Recognizing a DUF3343 domain with a nanobody

A surface that mixes exposed hydrocarbon, open backbone and charged side chains asks a binder to cover the first, hydrogen-bond to the second and compensate the third for any water they lose. The target here, a DUF3343 domain-containing protein from a Planctomycetota bacterium, presents all three where a helix lies beside a sheet. All structures and binding effects described are computed estimates that no experiment has tested.

Target sequence: MVRGVVLFHTIHDLFRLEAELKRLGIATKAIPTPRELSSDCGSALAFDPAHLNAVRKAVEALKLETEGIAQIDH

Starting nanobody: QVQLQESGGGLVQPGGSLRLSCAASGDIFSRLDVGWYRQAPGHQRELVAVKFVNGNTLYTESVKGRFTISRDNARKMVYLQMNSLKPEDTAVYYCNAYIEPAYRRPGEEYDYWGQGTQVTVSS

Backbone model:
């Protein structure tokens, strides 16, 4: 099962993005940053790749500086 | 600014293969996430694959294992190799280029689309 993950500098930015995507009706899940990846905050936000554009728009609207997006296969 | 031109679409039988190409113009290719989206009649445009500027890729579940995105930075080309094609892959395929916020100049366009190339998979 393919998932996208957003990586963050801080846990506060994760919570902001999570709340915005919830407001838009987009399911996400906060997870520990997968072992094959690294991030400053140790948590990542998982999402269905089909929602990539909505995730990008939310990051833009909130003016977040993420550490990027990666794929996981869990 | 960037202009994108797709090619390589066509008619193919189920199980067949096609390779799509996208030529990008301009000097900003190194700042681009590049990708492919598709749209079938009556459906929303959907992600197929993206290759981020940092080299990571992301595929939708429906194409994982069958499609491969690649890029050639020297030639400013993006490719989509499509194998094991199915009728449900029938769509117009669009090349996309996106500049992540960290790389943008003020006021710069950051989301670019080609005009699309038709892929039809039919027996």
């Amino acid at each position: 099962m393919v998932r996208g993950v957003v990586l963050f500098h801080t846990i506060h930015d994760l919570f902001r993005l999570e709340a915005e995507l919830k407001r838009l009706g987009i399911a996400t899940k906060a997870i520990p940053t997968p072992r094959e990846l690294s991030s400053d905050c140790g948590s990542a936000l998982a999402f269905d790749p089909a929602h990539l554009n909505a995730v990008r728009k939310a990051v833009e609207a909130l003016k977040l500086e993420t550490e990027g997006i990666a794929q996981i296969d869990h | 600014q960037v202009q994108l031109q797709e090619s390589g679409g066509g008619l193919v039988q189920p199980g067949g293969s096609l390779r799509l190409s996208c030529a990008a113009s301009g000097d900003i290719f190194s700042r681009l996430d590049v990708g492919w989206y598709r749209q079938a009649p009556g459906h929303q445009r959907e992600l197929v694959a993206v290759k981020f500027v940092n080299g990571n890729t992301l595929y939708t579940e429906s194409v994982k294992g069958r499609f491969t995105i690649s890029r050639d930075n020297a030639r400013k080309m993006v490719y989509l190799q499509m194998n094991s094609l199915k009728p449900e892959d029938t769509a117009v395929y669009y090349c996309n280029a996106y500049i992540e916020p960290a790389y943008r100049r003020p006021g710069e366009e950051y989301d670019y689309w080609g005009q699309g190339t038709q892929v039809t998979v039919s027996s």

Numbering runs sequentially along each chain and follows no antibody scheme. The nanobody's CDR2 and nearby framework meet a largely nonpolar patch around target P49, L52 and I69, while CDR3 faces helical residues R56 and E60. Each step mutates the incumbent, the best design so far, and is judged against it.

The first step is L58S, in CDR2, where the leucine rests against target P49, L52 and Q71. Predicted binding is greatly reduced, and no reliable pose emerges. Serine is small and polar, so it probably leaves this patch poorly covered.

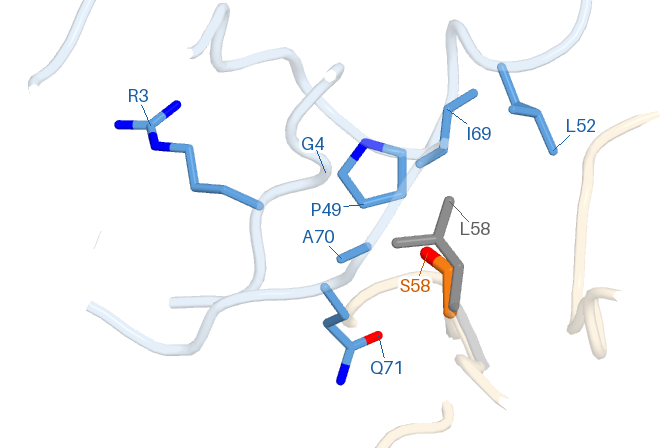
L58S overlaid on the incumbent's pose near target P49, L52 and Q71, with the old side chain gray, the new one orange and target residues blue. Dashes in these pictures mark polar contacts in a single prediction; the text follows the consensus of the predictions, so the two can differ.

Next come Y59L, Y98N and Y110R. The backbone of binder Y59 hydrogen-bonds to target Q71; in CDR3, Y98 lies against target R56, and both Y98 and Y110 touch and hydrogen-bond to target E60. The variant falls far behind in the prediction, with no dependable placement. Losing two rings over the helix may matter, but the mutations cannot be separated.

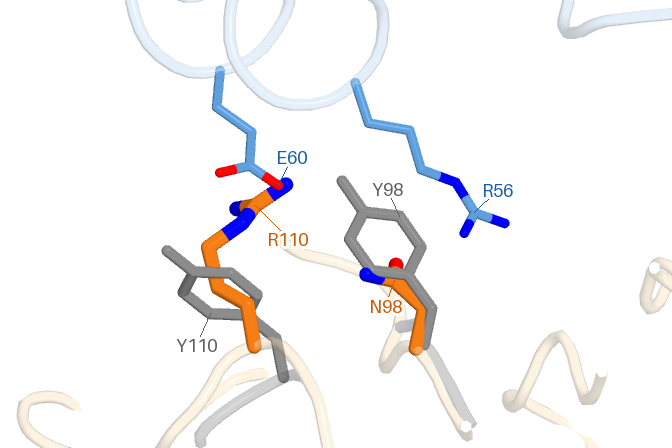
Y98N and Y110R overlaid on the incumbent's pose beside target R56 and E60.

F52W, N56Y and R104H alter binder residues that respectively touch target I69, hydrogen-bond to its backbone and form a salt bridge with target E60. This is a much poorer predicted binder, and its position is uncertain. Crowding in CDR2 and loss of positive charge are both plausible causes.

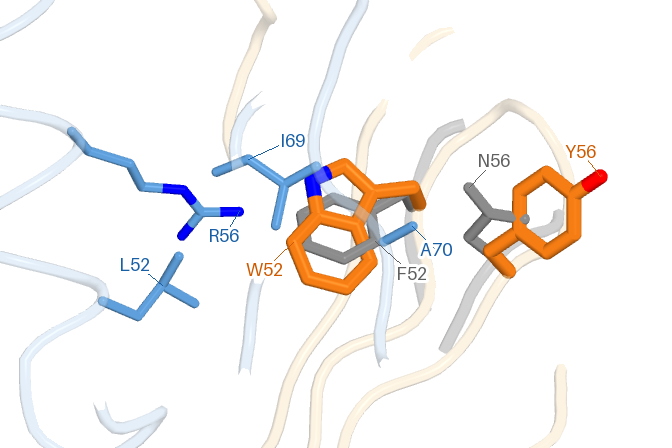
F52W and N56Y overlaid on the incumbent's pose near target L52 and I69.

P101Y replaces a CDR3 proline that only grazes target E60. The variant comes out ahead in the prediction and becomes the incumbent. The tyrosine lies against target E60 and K63, and binder N54 gains a hydrogen bond to the backbone of target I69. Better coverage of the helix may help, as may freeing the loop from proline's constraint.

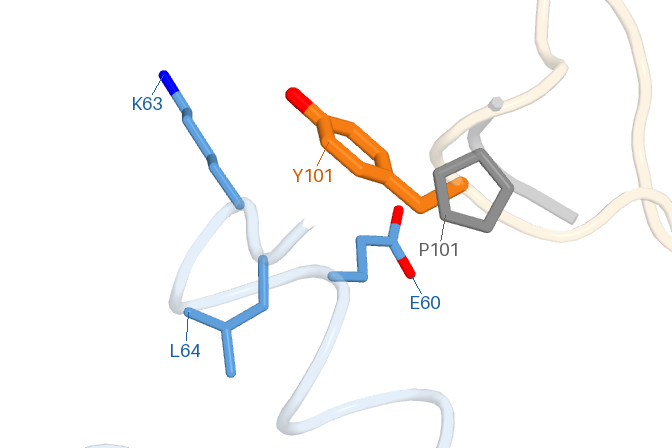
P101Y beside target E60, K63 and L64.

The following step combines L58I, Y98R and R104E. Binder L58 covers the patch at target P49 and L52, Y98 touches target R56, and R104 pairs with target E60. Predicted binding drops sharply, leaving no trustworthy pose. Both new charges would face like charges, and isoleucine branches differently from leucine, so several explanations compete.

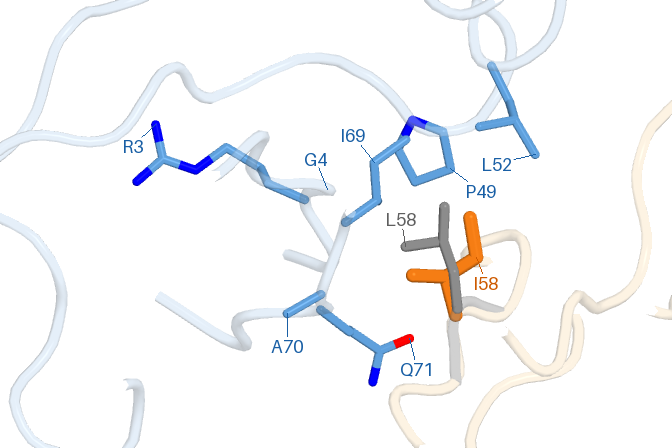
L58I overlaid on the incumbent's pose among target P49, L52 and Q71.

Y59G, Y98F and Y110F change three tyrosines: the first bonds through its backbone to target Q71, the second touches target R56, and the third now only brushes target E60. Together they are predicted to stabilize the complex, and all three are carried forward. Binder G59 keeps the backbone bond, F98 stays on R56 and F110 settles against E60. Binder L58 now also reaches target G4 and F47.

Closer nonpolar packing may outweigh the costs. Binder D33 loses its salt bridge to target R56, binder Y37 and N54 lose hydrogen bonds to target N53 and I69, and binder E61 approaches the like-charged target D73. No single mutation can take the credit.

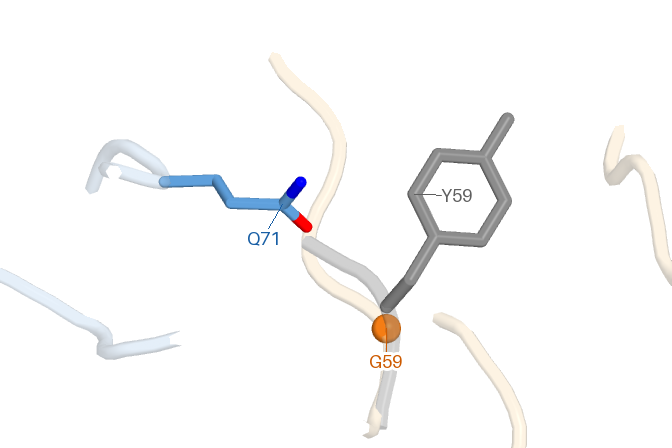
Y59G next to target Q71.

G59F puts a ring on the glycine whose backbone binds target Q71. The variant is predicted to bind more weakly. The hydrogen bond survives, so the contacts do not explain the loss; glycine's backbone freedom may suit this position.

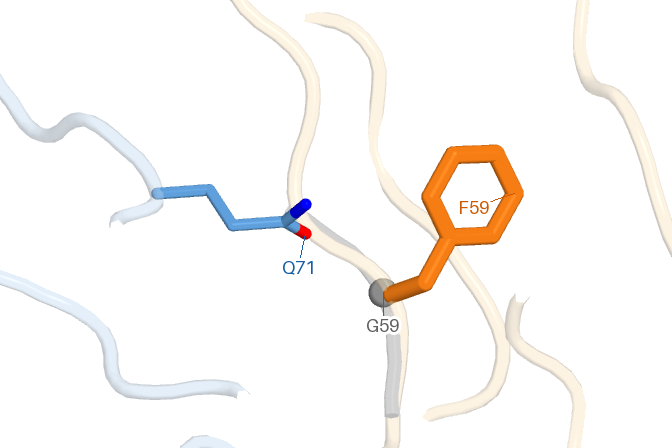
G59F next to target Q71.

F98W enlarges the ring lying on target R56. It is predicted to destabilize the complex severely. The nanobody adopts another pose, with the tryptophan against target N53 and K57, which suggests that the indole fits poorly in the original arrangement.

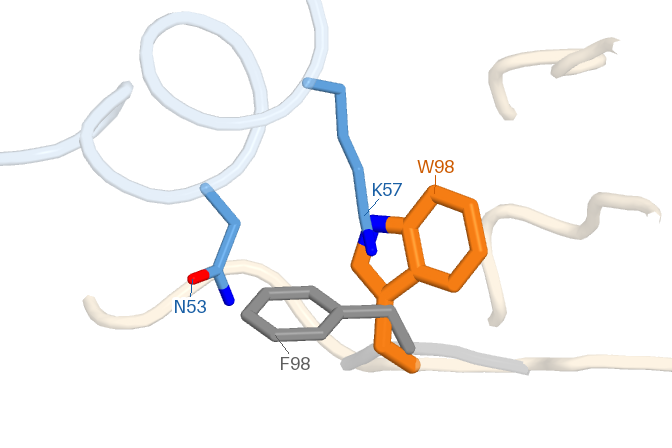
F98W near target N53 and K57, with the old binder overlaid on the new pose.

L58V shortens the side chain that spans target G4, F47, P49, L52 and Q71. This design comes out behind in the prediction. Valine retains P49, L52 and Q71 and adds target A70, but misses G4 and F47. Nonpolar character alone seems insufficient without leucine's reach and shape.

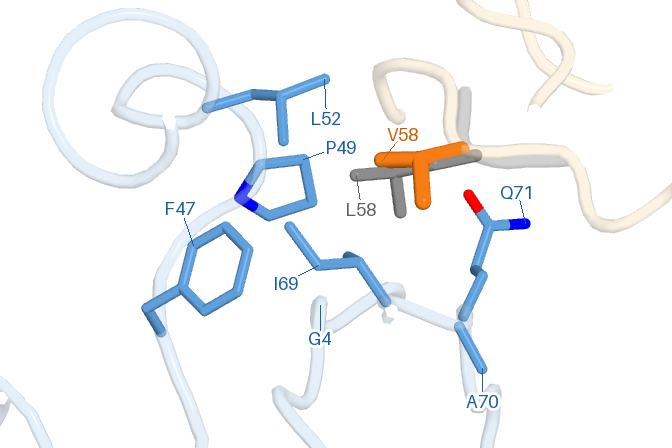
L58V among target G4, F47, P49, L52, A70 and Q71.

L58N, F98W and F110L together replace that same leucine and the rings on target R56 and E60. The result is a far poorer predicted binder with no credible pose. F98W is already costly alone, and burying an amide at binder position 58 may add to the penalty.

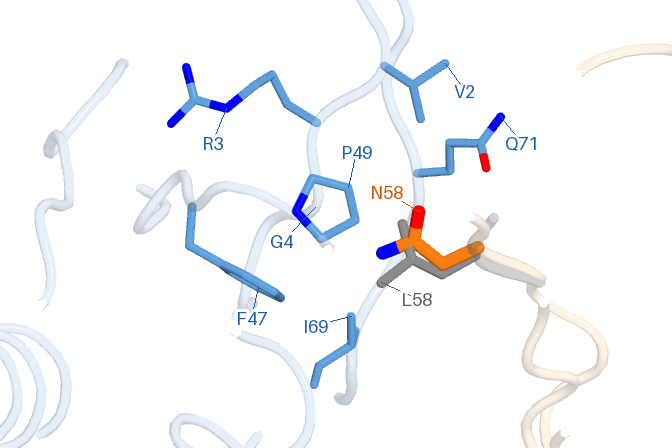
L58N overlaid on the incumbent's pose near target G4, F47, P49 and Q71.

Y101Q exchanges the ring that contacts target E60, K63 and E65 for an amide. Predicted binding is essentially unchanged, and the incumbent stays. The glutamine touches K63, a backbone hydrogen bond links it to E60, and binder D33 regains its salt bridge with target R56. These polar contacts may offset the lost packing.

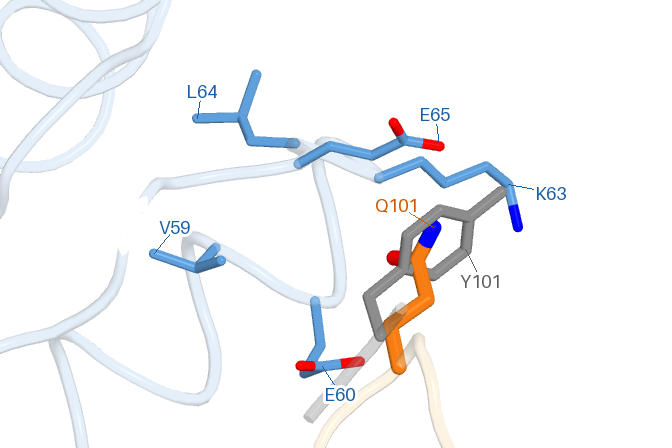
Y101Q beside target E60, K63 and E65.

Another step joins G59Y, F98E and Y101P, at positions contacting target Q71, R56 and the E60 region respectively. Predicted binding is strongly reduced. In a different pose, binder E98 forms salt bridges with target R56 and K57, P101 meets target N53, and Y59 leaves Q71. The new charge pairs apparently cannot make up for the arrangement lost.

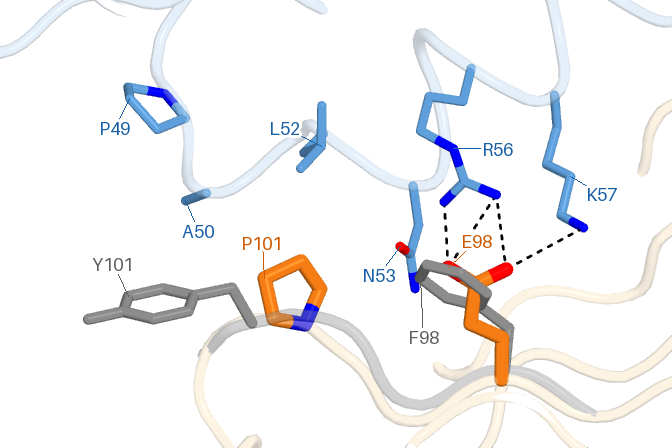
Y101P and F98E near target N53, R56 and K57, with the old binder overlaid on the new pose.

Y101V puts a small branched residue in place of the tyrosine on target E60, K63 and E65. The two designs are about level in the prediction, so tyrosine remains. Valine touches only E60, which suggests that the ring's wider contacts are dispensable.

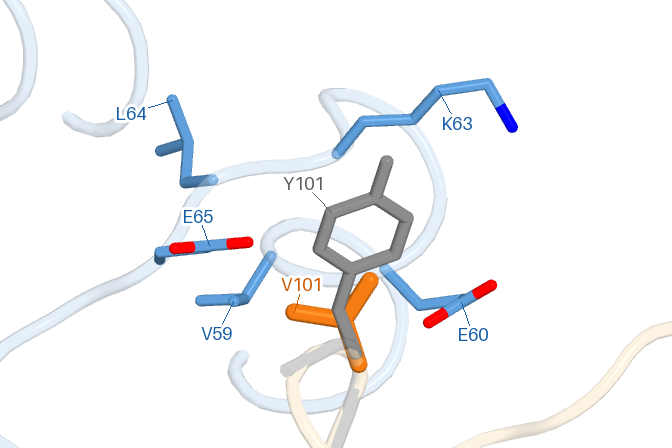
Y101V beside target E60, K63 and E65.

D33E, Y101R and F110Y change a CDR1 aspartate that skims target R56 and two rings that meet target E60. The variant is predicted to bind much more weakly. Binder E33 and R101 form salt bridges with R56 and E60, and Y110 stays on E60, but the pose shifts. Binder N56 loses its bond to target I69, and L58 withdraws from target G4 and F47. The charge pairs may come at the expense of CDR2's fit.

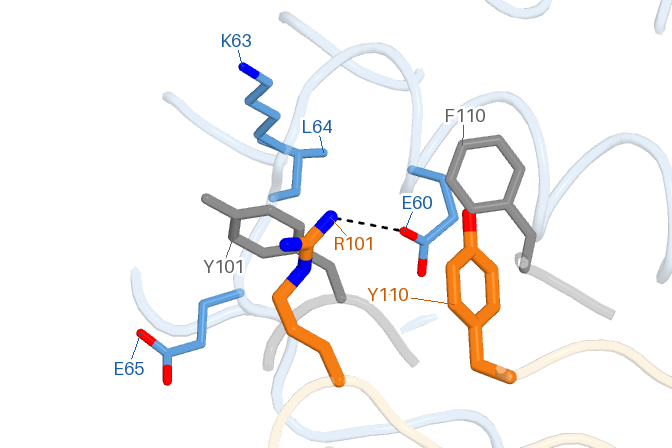
Y101R and F110Y near target E60 and K63.

V50F enlarges a CDR2 residue that sits against target L52. It lands far behind in the prediction. The nanobody docks differently, with the ring on target K57, probably because there is too little room beside L52.

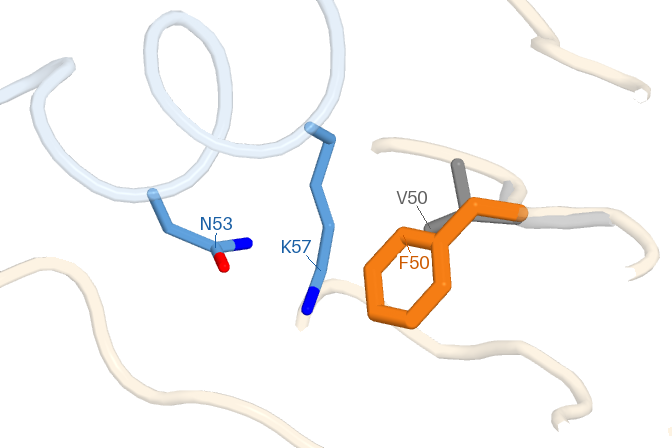
V50F near target N53 and K57, with the old binder overlaid on the new pose.

D33W, F52L and N56I replace the aspartate near target R56, the ring on target L52 and I69, and the asparagine bonded to the I69 backbone. Predicted binding is greatly reduced, and the pose is unresolved. Isoleucine's side chain cannot hydrogen-bond, though either of the other mutations could be responsible.

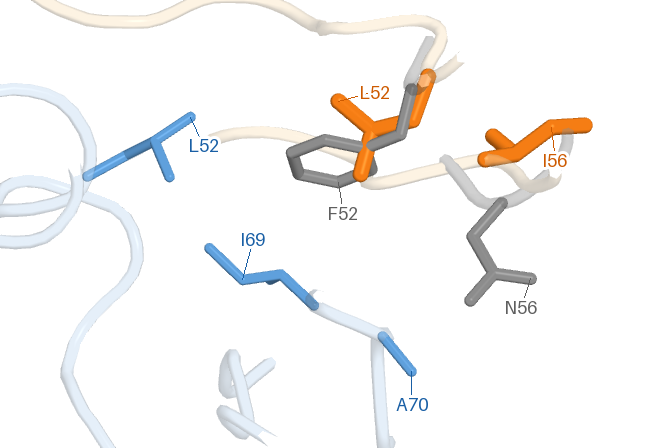
F52L and N56I overlaid on the incumbent's pose near target L52 and I69.

F110P removes a ring that lies on target E60. Predicted binding stays about the same, and the mutation is not kept. Proline makes only glancing contact with E60. Binder D33 pairs with target R56, while binder Y37 and N96 release R56 and Y37 turns to target N53. These exchanges seem roughly to balance.

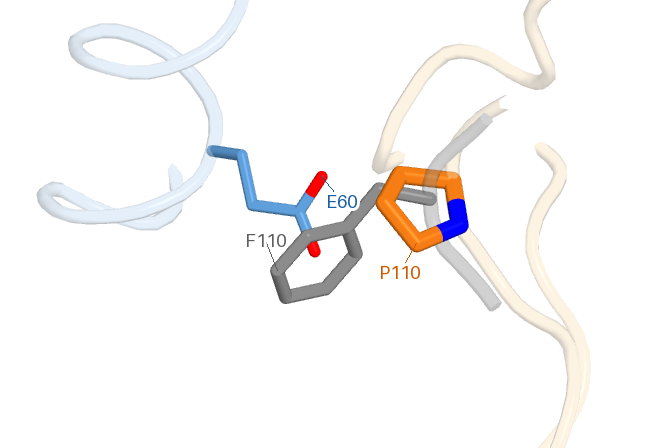
F110P beside target E60.

The best design overall carries Y59G, Y98F, P101Y and Y110F. It is a better predicted binder than the starting nanobody, and its interface is modeled with confidence.

Final nanobody: QVQLQESGGGLVQPGGSLRLSCAASGDIFSRLDVGWYRQAPGHQRELVAVKFVNGNTLGTESVKGRFTISRDNARKMVYLQMNSLKPEDTAVYYCNAFIEYAYRRPGEEFDYWGQGTQVTVSS

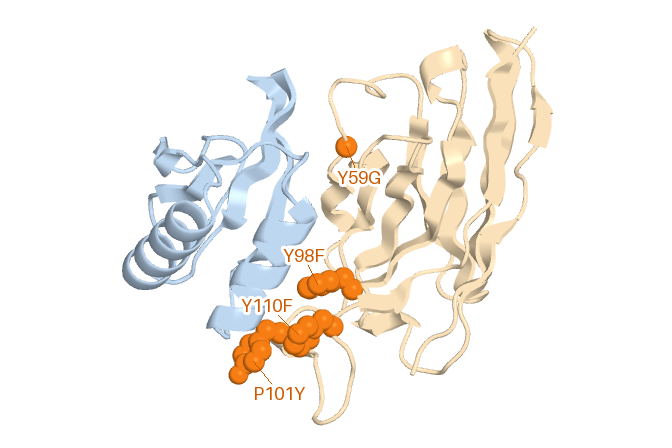
The whole final complex, with the target pale blue, the binder pale orange and side chains that differ from the start as orange spheres.

The predictions favor a closely fitted nonpolar core: leucine at binder position 58, reaching from target P49 and L52 to G4 and F47, and a compact valine at 50. Glycine is preferred to phenylalanine at 59, where the backbone binds target Q71. Binder F52 and N56 meet target I69 and R104 pairs with target E60; keeping them is prudent, although none is mutated alone.

Over the helix, the predictions favor phenylalanine at binder position 98, against target R56. The periphery is more tolerant: tyrosine improves on proline at 101, where glutamine and valine serve about equally well, and 110 needs no ring. They argue against shorter or polar residues at 58, extra bulk at 50 or 98, and new salt bridges that come with a displaced core.